# A minibinder against a 4'-phosphopantetheinyl transferase

The target is a 4'-phosphopantetheinyl transferase from Armatimonas, possibly one domain of the full protein. Enzymes of this family transfer the phosphopantetheine arm of coenzyme A onto carrier proteins. The site spans helices, strands and loops, mixing aromatic side chains with many charged ones.

Target sequence: MTQVSAPEGVVVWLLELDTTAPLGYLSPDEQARAARFRFERDRRRYHVCRSALRVVLGERLQVPPEALEFTYGPQGKPECTGATFNVSHSNGLALIALGADGVDIEEIRHDIEPQSLGRSVFTPAELSHIHSVEDFFLAWTAKEALIKAEGSGFSSPLLKRTVWPALEPALAERFTLVRLDVPPGFAAALALQKTKKAARQLSGGS

Starting 72-residue binder: MSKKILKKLRKSIAKLGFDVDKKVKEFKELLRLFFGPDGEFIPEDSEESKKKEKKVFALFMAELRKEKKKKK

Backbone model:
């Protein structure tokens, strides 16, 4: 596991799923979920990713990894009392973000048609800035990270909002969006909901 | 992808007059874009997978109908 450069208050770990040993600690429901994967590669990647998540969160929360209790939001997002985090994986890489609600990583695949595929997920304004598969996955990871940070999931009205190459003004008031430096062949982004720091600073300024 | 969704998809694409193999490939790529239950892996043939397939199918077909309308 290696750290990825991230904003203050956020820690991002990059995990290589095919070369990292699974650490165990999976709960009975996680073991049952692992057993449902058809291929050994996918089962192993799930184990590695979830065990690493438990270790990282256990250290943050000062709780044994096997004792962590996850709950799941309406979209299936894992949640743990006392921590803000998000996880994403693509191919053999995963990101674990602590201190942020949205992170996304995608392999840059060269066998897609960016404009045709993008019509389903991007606004016309976004599409006008997408000229390559690289542009496509930079834009998609940004949009996905934002949707995850908002927590609205697949039905998000954010699919109809412009987030690339820059957040439209109303979204920029609510969110910070950061491109993450990840290995070549991948794109990744991190999204943070803006706190009411300005309101707290004004109210605290006596 | 479930066999049921694939059959429905192929029939719907053909009815609209598009290249079936090309559009099925585009649908599969669209399906791969959408994350599983926030940050997690989705087993094939799970309830989560089927729910995602239905939602992506609706999104794809809405866009395909718009594309057909523009060609007129």
């Amino acid at each position: 596991m290696t750290q990825v450069s991230a904003p203050e208050g956020v820690v991002v770990w990059l995990l290589e799923l095919d070369t990292t040993a699974p650490l165990g600690y999976l709960s009975p429901d996680e073991q049952a979920r692992a057993a449902r994967f058809r291929f050994e590669r996918d089962r192993r990647r799930y184990h590695v990713c979830r065990s690493a998540l438990r270790v990282v969160l256990g250290e943050r929360l000062q709780v044994p990894p096997e004792a962590l209790e996850f709950t799941y939001g309406p979209q299936g997002k894992p949640e743990c009392t006392g921590a803000t985090f998000n996880v994403s994986h693509s191919n053999g890489l995963a990101l674990i973000a602590l201190g942020a609600d949205g992170v996304d990583i995608e392999e840059i695949r060269h066998d897609i048609e960016p404009q045709s595929l993008g019509r389903s997920v991007f606004t016309p304004a976004e599409l006008s800035h997408i000229h390559s598969v690289e542009d496509f996955f930079l834009a998609w990871t940004a949009k996905e990270a934002l949707i995850k940070a908002e927590g609205s999931g697949f039905s998000s009205p954010l699919l109809k909002r412009t987030v690339w190459p820059a957040l439209e003004p109303a979204l920029a008031e609510r969110f910070t969006l950061v491109r993450l430096d990840v290995p070549p062949g991948f794109a990744a982004a991190l999204a943070l909901q803006k706190t009411k720091k300005a309101a707290r600073q004004l109210s605290g300024g006596s | 992808m479930s066999k049921k969704i694939l059959k429905k998809l192929r029939k719907s694409i053909a009815k609209l007059g598009f290249d079936v193999d090309k559009k099925v490939k585009e649908f599969k790529e669209l399906l791969r874009l959408f994350f599983g239950p926030d940050g997690e892996f989705i087993p094939e043939d799970s309830e989560e997978s089927k729910k995602k397939e239905k939602k992506v199918f609706a999104l794809f077909m809405a866009e395909l109908r718009k594309e057909k309308k523009k060609k007129k």

Nothing here is measured: every structure and outcome is a computed prediction.

The binder's helix 2 lies against target Leu117, Trp140 and Phe154. The following loop reaches target Arg33, Phe37 and Tyr46, and helix 3 returns past target Phe154 and Ser120. All mutations are in the binder, each mutant being built on the best design so far.

## The helical face and its margins

The mutant combining Leu30His, Leu59Glu and Glu63Leu is predicted to bind worse than the starting design. His30 hydrogen-bonds to target Ser120 but gives up the leucine's packing on target Leu117. Glu59 brings a charge against target Phe154, and Leu63 keeps target Ser120 while losing Arg119. Polar groups on a greasy surface are a plausible cost, though the three mutations cannot be separated.

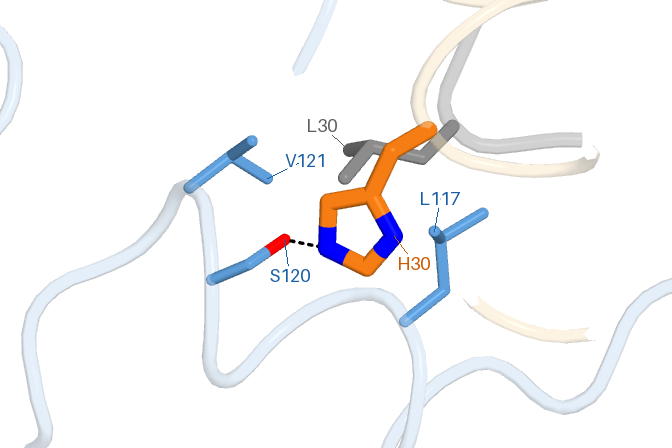
Leu30His near target Leu117, Ser120 and Val121, with the old side chain gray, the new one orange and target residues blue. Here and below, any dashes link polar atoms that lie close in one sampled model; some don't hold up in repeat predictions, and the text doesn't count them.

Pro43Ile leaves predicted affinity about the same. Isoleucine rests on target Arg33, Arg36 and Phe37 just as proline does, suggesting that another compact nonpolar residue can do this job. The starting design stays.

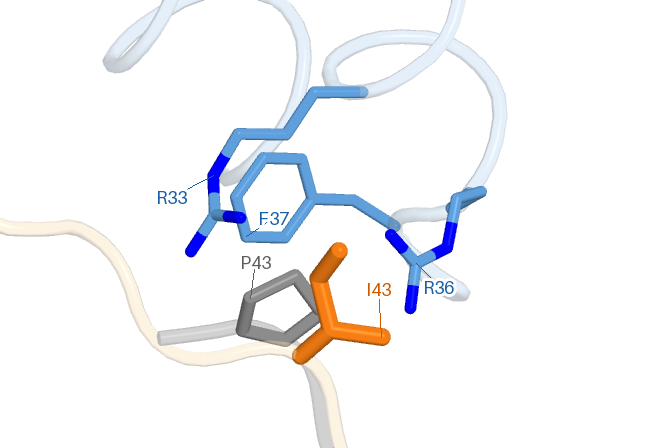
Pro43Ile with target Arg33, Arg36 and Phe37.

Arg32Asn scores level with the starting design and is not kept. The binder's arginine packs against target Arg109, placing two positive charges close together, whereas asparagine hardly reaches it. Lost packing may offset the relief from repulsion, or neither may matter much.

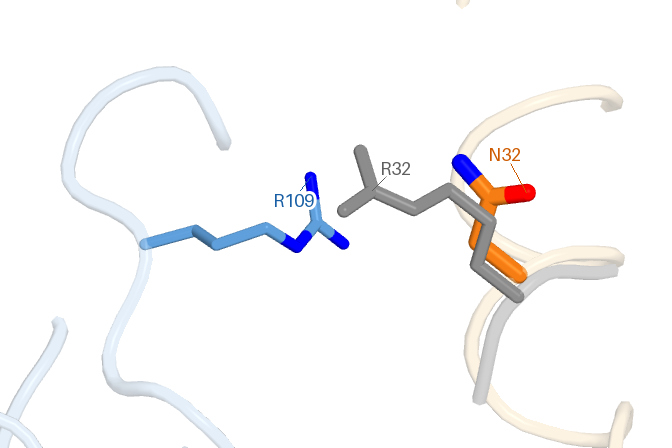
Arg32Asn beside target Arg109.

With Pro37Leu, the calculation shows no real preference. The proline has no consistent partner, while leucine reaches target Glu144, Ile147, Gly153 and Phe154. That added packing looks useful, yet it brings no clear gain, and the proline remains.

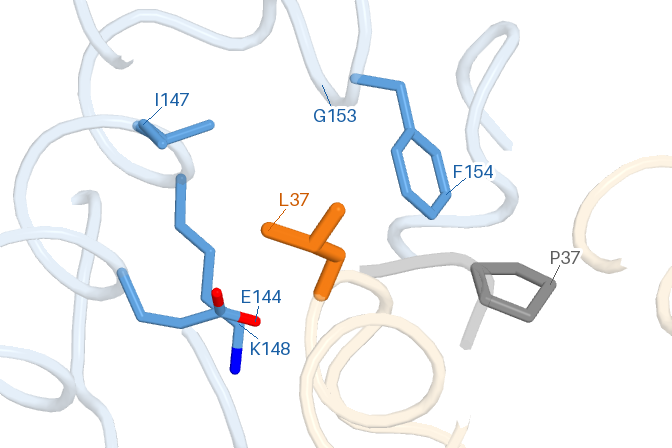
Pro37Leu near target Glu144, Ile147, Gly153 and Phe154, with the old binder superimposed on the new pose.

Together, Glu29Asp, Glu63Ile and Glu67Leu make little difference to predicted affinity and are set aside. The shorter Asp29 still packs on target Ile112 and Leu117 but loses the salt bridge to target Arg109. It also no longer sits close to the like-charged target Asp111, which may compensate. Ile63 retains only target Ser120, and Leu67 makes no lasting contact.

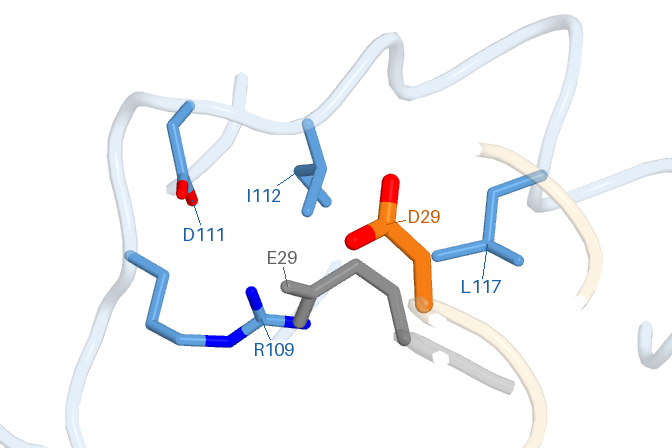
Glu29Asp among target Arg109, Asp111, Ile112 and Leu117.

Phe34Met is predicted to bind about as well as the starting design, which remains the best design so far. Methionine covers the same target residues, Val121, Trp140 and Phe154, so hydrophobic bulk seems to matter more here than an aromatic ring.

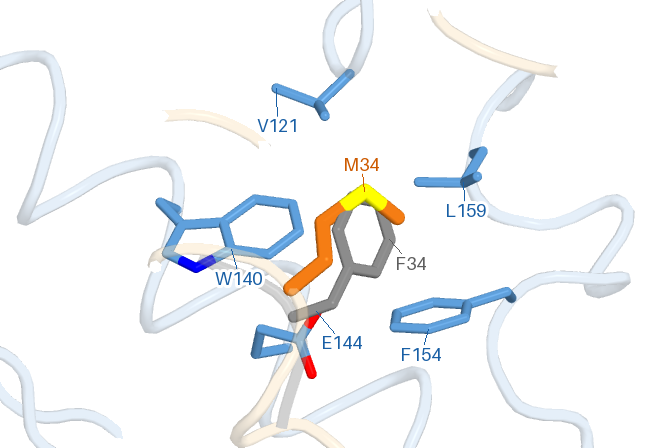
Phe34Met with target Val121, Trp140 and Phe154.

## The loop between helices 2 and 3

For the mutant carrying Phe41Leu, Val56Ile and Phe60Ile, predicted affinity decreases. The binder's Phe41 fills a pocket formed by target Phe37, Arg45, Tyr46, Cys49 and His89, and the smaller leucine keeps only Phe37 and His89. Ile56 loses target Phe154, position 60 stays peripheral, and the salt bridge from binder Glu29 to target Arg109 disappears. The underfilled pocket is a likely contributor, but not the only candidate.

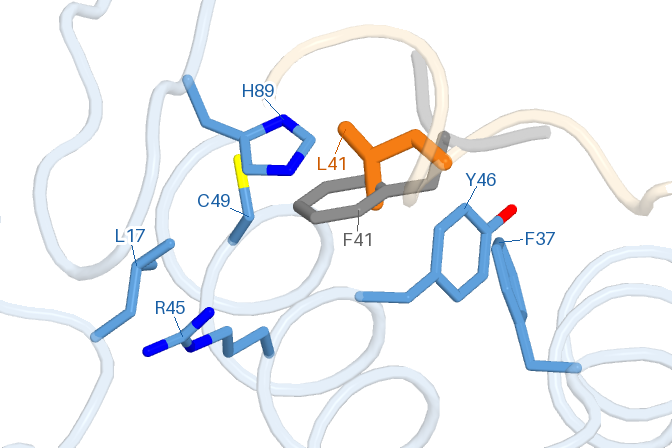
Phe41Leu among target Phe37, Arg45, Tyr46, Cys49 and His89.

Glu40Asp scores above the starting design and becomes the best design so far. The mutation keeps the negative charge and shortens the side chain by one carbon. Glutamate forms a salt bridge with target Arg50, whereas aspartate has no persistent partner in this model, so the contacts do not explain the gain. Aspartate often suits tight turns and might favor the loop's bound shape, but that is conjecture.

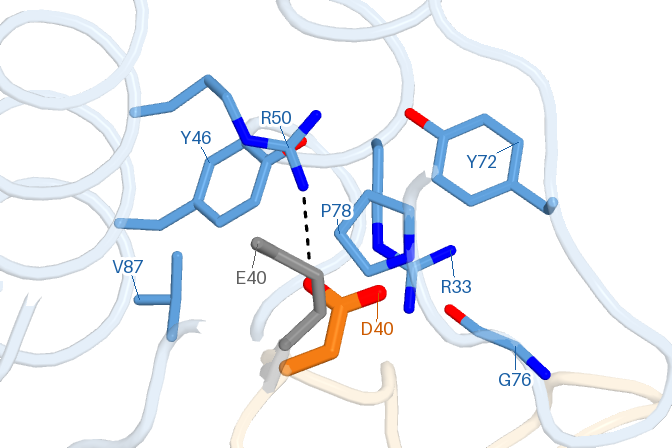
Glu40Asp near target Arg33, Tyr46 and Arg50.

Phe41Pro is disfavored relative to the Asp40 design. Proline touches target Phe37, Tyr46 and His89 but loses Arg45 and Cys49, and the backbone hydrogen bond to target Arg33 goes too. This single mutation shows that position 41 matters, probably through pocket filling, backbone geometry or both.

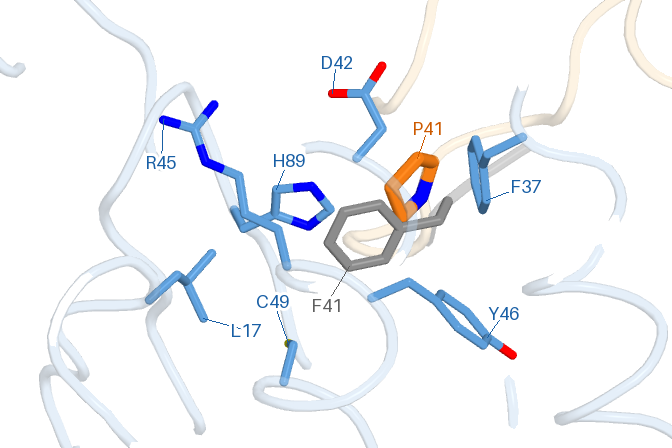
Phe41Pro among target Phe37, Arg45, Tyr46, Cys49 and His89.

## The end of helix 2 and nearby contacts

When Pro37Leu, Asp38Thr and Phe60Tyr are added to the Asp40 design, predicted affinity increases, and all three are carried forward. Leu37 trades the proline's contact with target Glu106 for packing on target Glu144, Ile147 and Phe154. Thr38 only brushes the target stretch from Gln75 to Pro78, and Tyr60 just grazes target Ser120. Further along helix 2, binder Lys25 and Glu26 gain contacts with target Asp111, Ser116 and Leu117. Leu37 is tempting to credit, but alone it made no difference in the starting design, so the gain belongs to the combination.

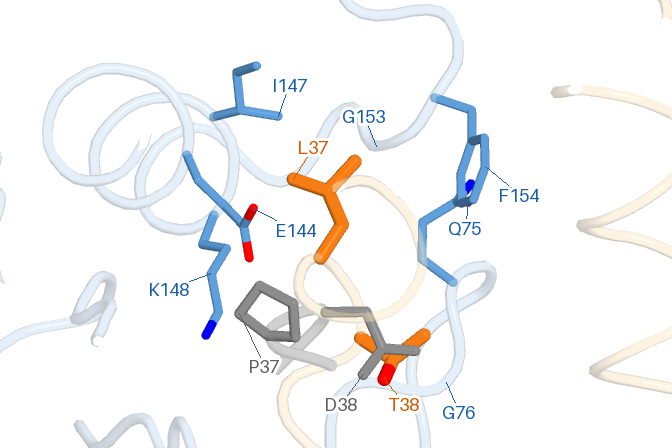
Pro37Leu and Asp38Thr near target Gln75, Gly76, Glu144, Ile147 and Phe154, with the old binder superimposed on the new pose.

The combination of Gly36Thr, Phe41Met and Glu47Tyr scores below this new best. Met41 preserves the phenylalanine's pocket contacts, and position 47 scarcely meets the target with either side chain. Thr36 hydrogen-bonds to target Glu106 and Glu144 but loses the glycine's backbone hydrogen bond to target Lys148. Glycine at a helix end often adopts angles that are difficult for threonine, which could be the cost, although methionine may also fit the pocket less well.

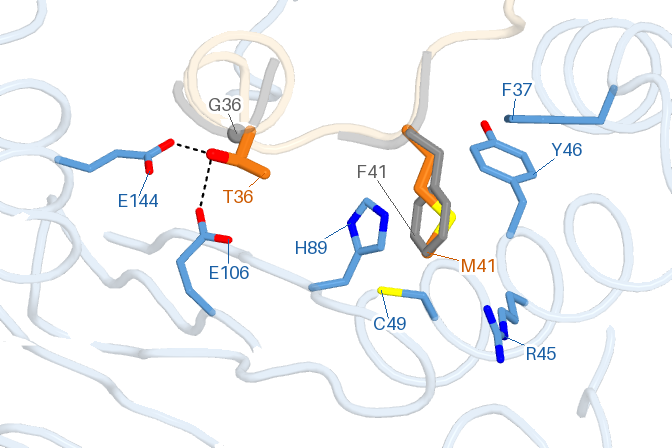
Phe41Met and Gly36Thr with target Phe37, Tyr46, His89, Glu106 and Glu144.

Leu59Ile produces no appreciable change in predicted binding and is not adopted. Leucine packs on target Ser120, while its isomer only skims Ser120 and Phe154, suggesting that this contact contributes little.

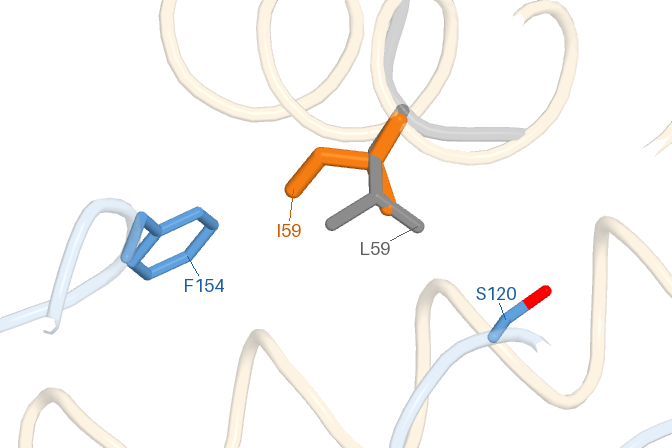
Leu59Ile near target Ser120 and Phe154.

A mutant with Glu29Asp, Phe34Met and Gly36Phe is predicted to bind worse than the best design so far. Asp29 keeps its salt bridge to target Arg109 this time. Met34 holds target Phe154 but exchanges Val121 and Leu159 for Trp140. Phe36 packs on target His89 and loses the backbone bond to target Lys148, while binder Asp40 loses a salt bridge it had acquired with target Arg33. The first two mutations were tolerated in earlier backgrounds, so suspicion falls on replacing the glycine, though no mutant tests that alone.

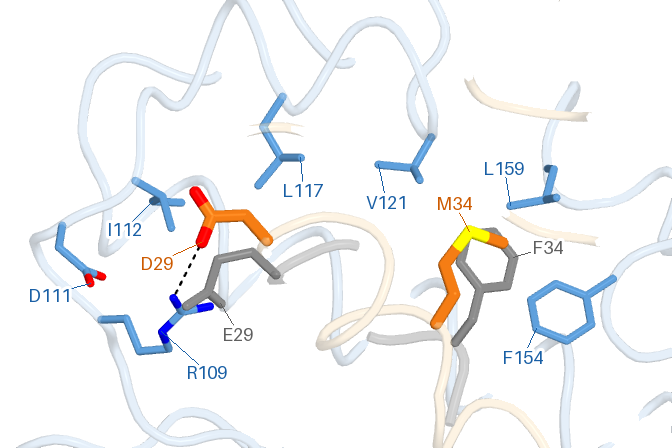
Glu29Asp and Phe34Met with target Arg109, Leu117, Val121, Phe154 and Leu159.

## The arginine-rich edge and the hydrophobic patch

With Arg32Met, Gly39Val and Pro43Arg, predicted affinity decreases sharply. The binder shifts its pose, and its Leu37 comes off target Ile147 and Phe154. Met32 and Val39 make only glancing contacts. Arg43 hydrogen-bonds to the backbone of target Arg36 but no longer packs on target Arg33. Adding positive charge beside these arginines could be costly, as could putting a branched residue in place of a flexible loop glycine.

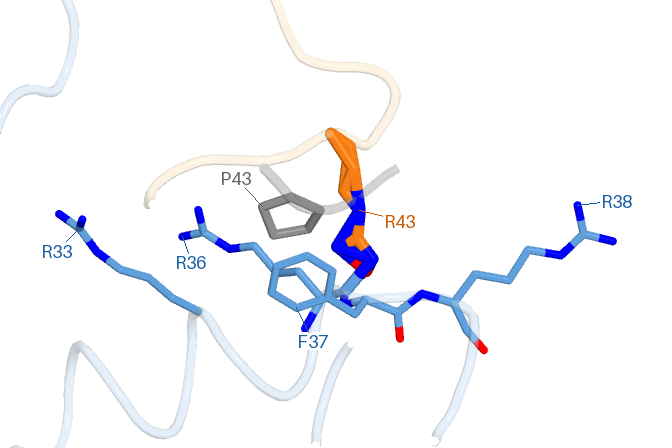
Pro43Arg beside target Arg33, Arg36, Phe37 and Arg38.

The calculation disfavors Ile42Gln. Both side chains are only in slight contact with target Arg33 and Phe37, but the mutant loses the salt bridge from binder Glu48 to target Arg33. The effect may therefore be indirect, with isoleucine helping to hold the loop and helix 3 in position.

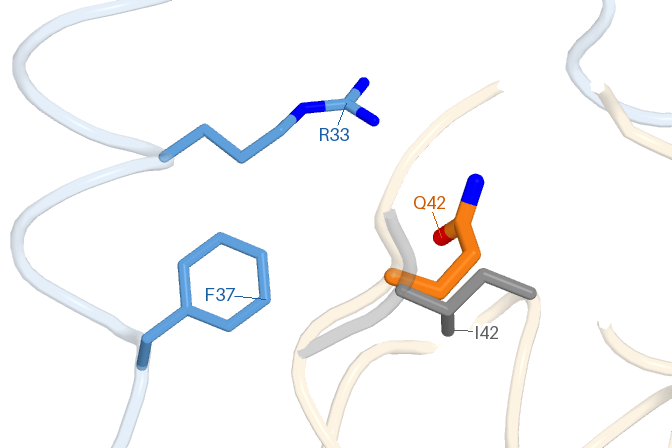
Ile42Gln near target Arg33 and Phe37.

The mutant made of Phe34Arg, Leu59Phe and Glu63Arg scores below the best design so far. Arg34 abandons the packing on target Val121, Phe154 and Leu159. Phe59 picks up the latter two, and Arg63 hydrogen-bonds to the backbone of target Arg119 and Ser120, but binder Leu33 loses target Leu117. Methionine was tolerated at position 34, so a charge on this nonpolar patch is a reasonable, unproven explanation.

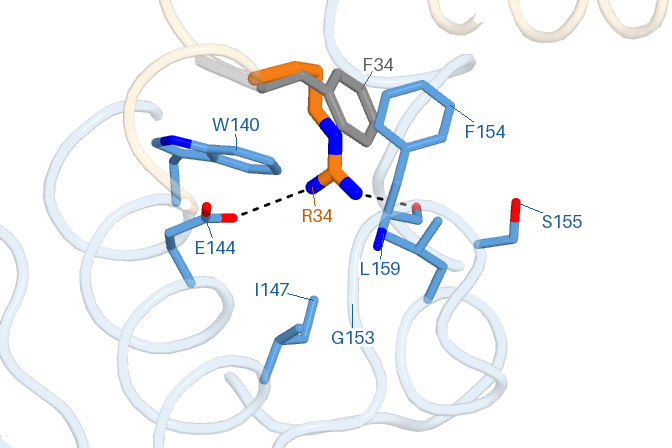
Phe34Arg near target Trp140, Glu144, Phe154 and Leu159.

## The interface as a whole

The best design overall carries Pro37Leu, Asp38Thr, Glu40Asp and Phe60Tyr. It is predicted to bind far better than the starting design, and its interface is modelled with confidence.

Final sequence: MSKKILKKLRKSIAKLGFDVDKKVKEFKELLRLFFGLTGDFIPEDSEESKKKEKKVFALYMAELRKEKKKKK

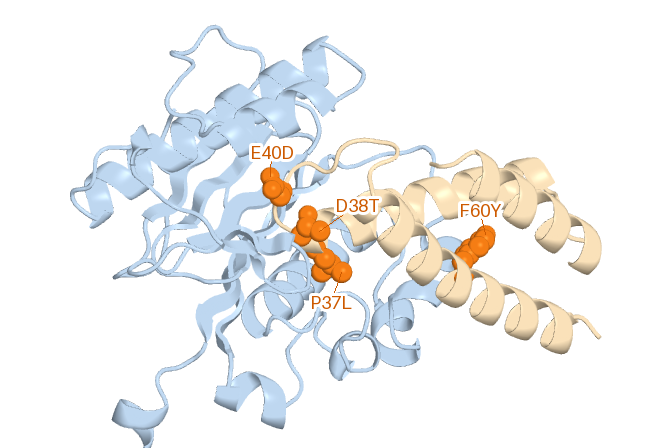
The final complex, with the target pale blue, the binder pale orange and the side chains that differ from the start as orange spheres.

The predictions favor a nonpolar face on helix 2. Binder Leu30, Leu33, Phe34 and Leu37 together cover target Leu117, Val121, Trp140, Ile147 and Phe154, with helix 3 also leaning on Phe154. Methionine can serve at position 34, but mutants that bring polar or charged residues to positions 30 or 34, alongside other changes, score lower.

In the binder's loop, the calculation favors Phe41 in the pocket by target Tyr46 and His89, isoleucine over glutamine at 42, and proline or isoleucine at 43. Acidic residues complement the target's arginines: in the final model, binder Asp40 pairs with Arg33 and Arg50, Glu48 with Arg33, and Glu29 with Arg109. At position 40, aspartate is preferred to glutamate.

The predictions argue against proline at 41. More tentatively, because these mutations came in groups, they argue against a smaller residue there, arginine at 43, and replacing binder Gly36 or Gly39. Extra hydrogen bonds or packing do not by themselves ensure better predicted binding, and the favored design keeps both the hydrophobic face and the loop's anchoring contacts.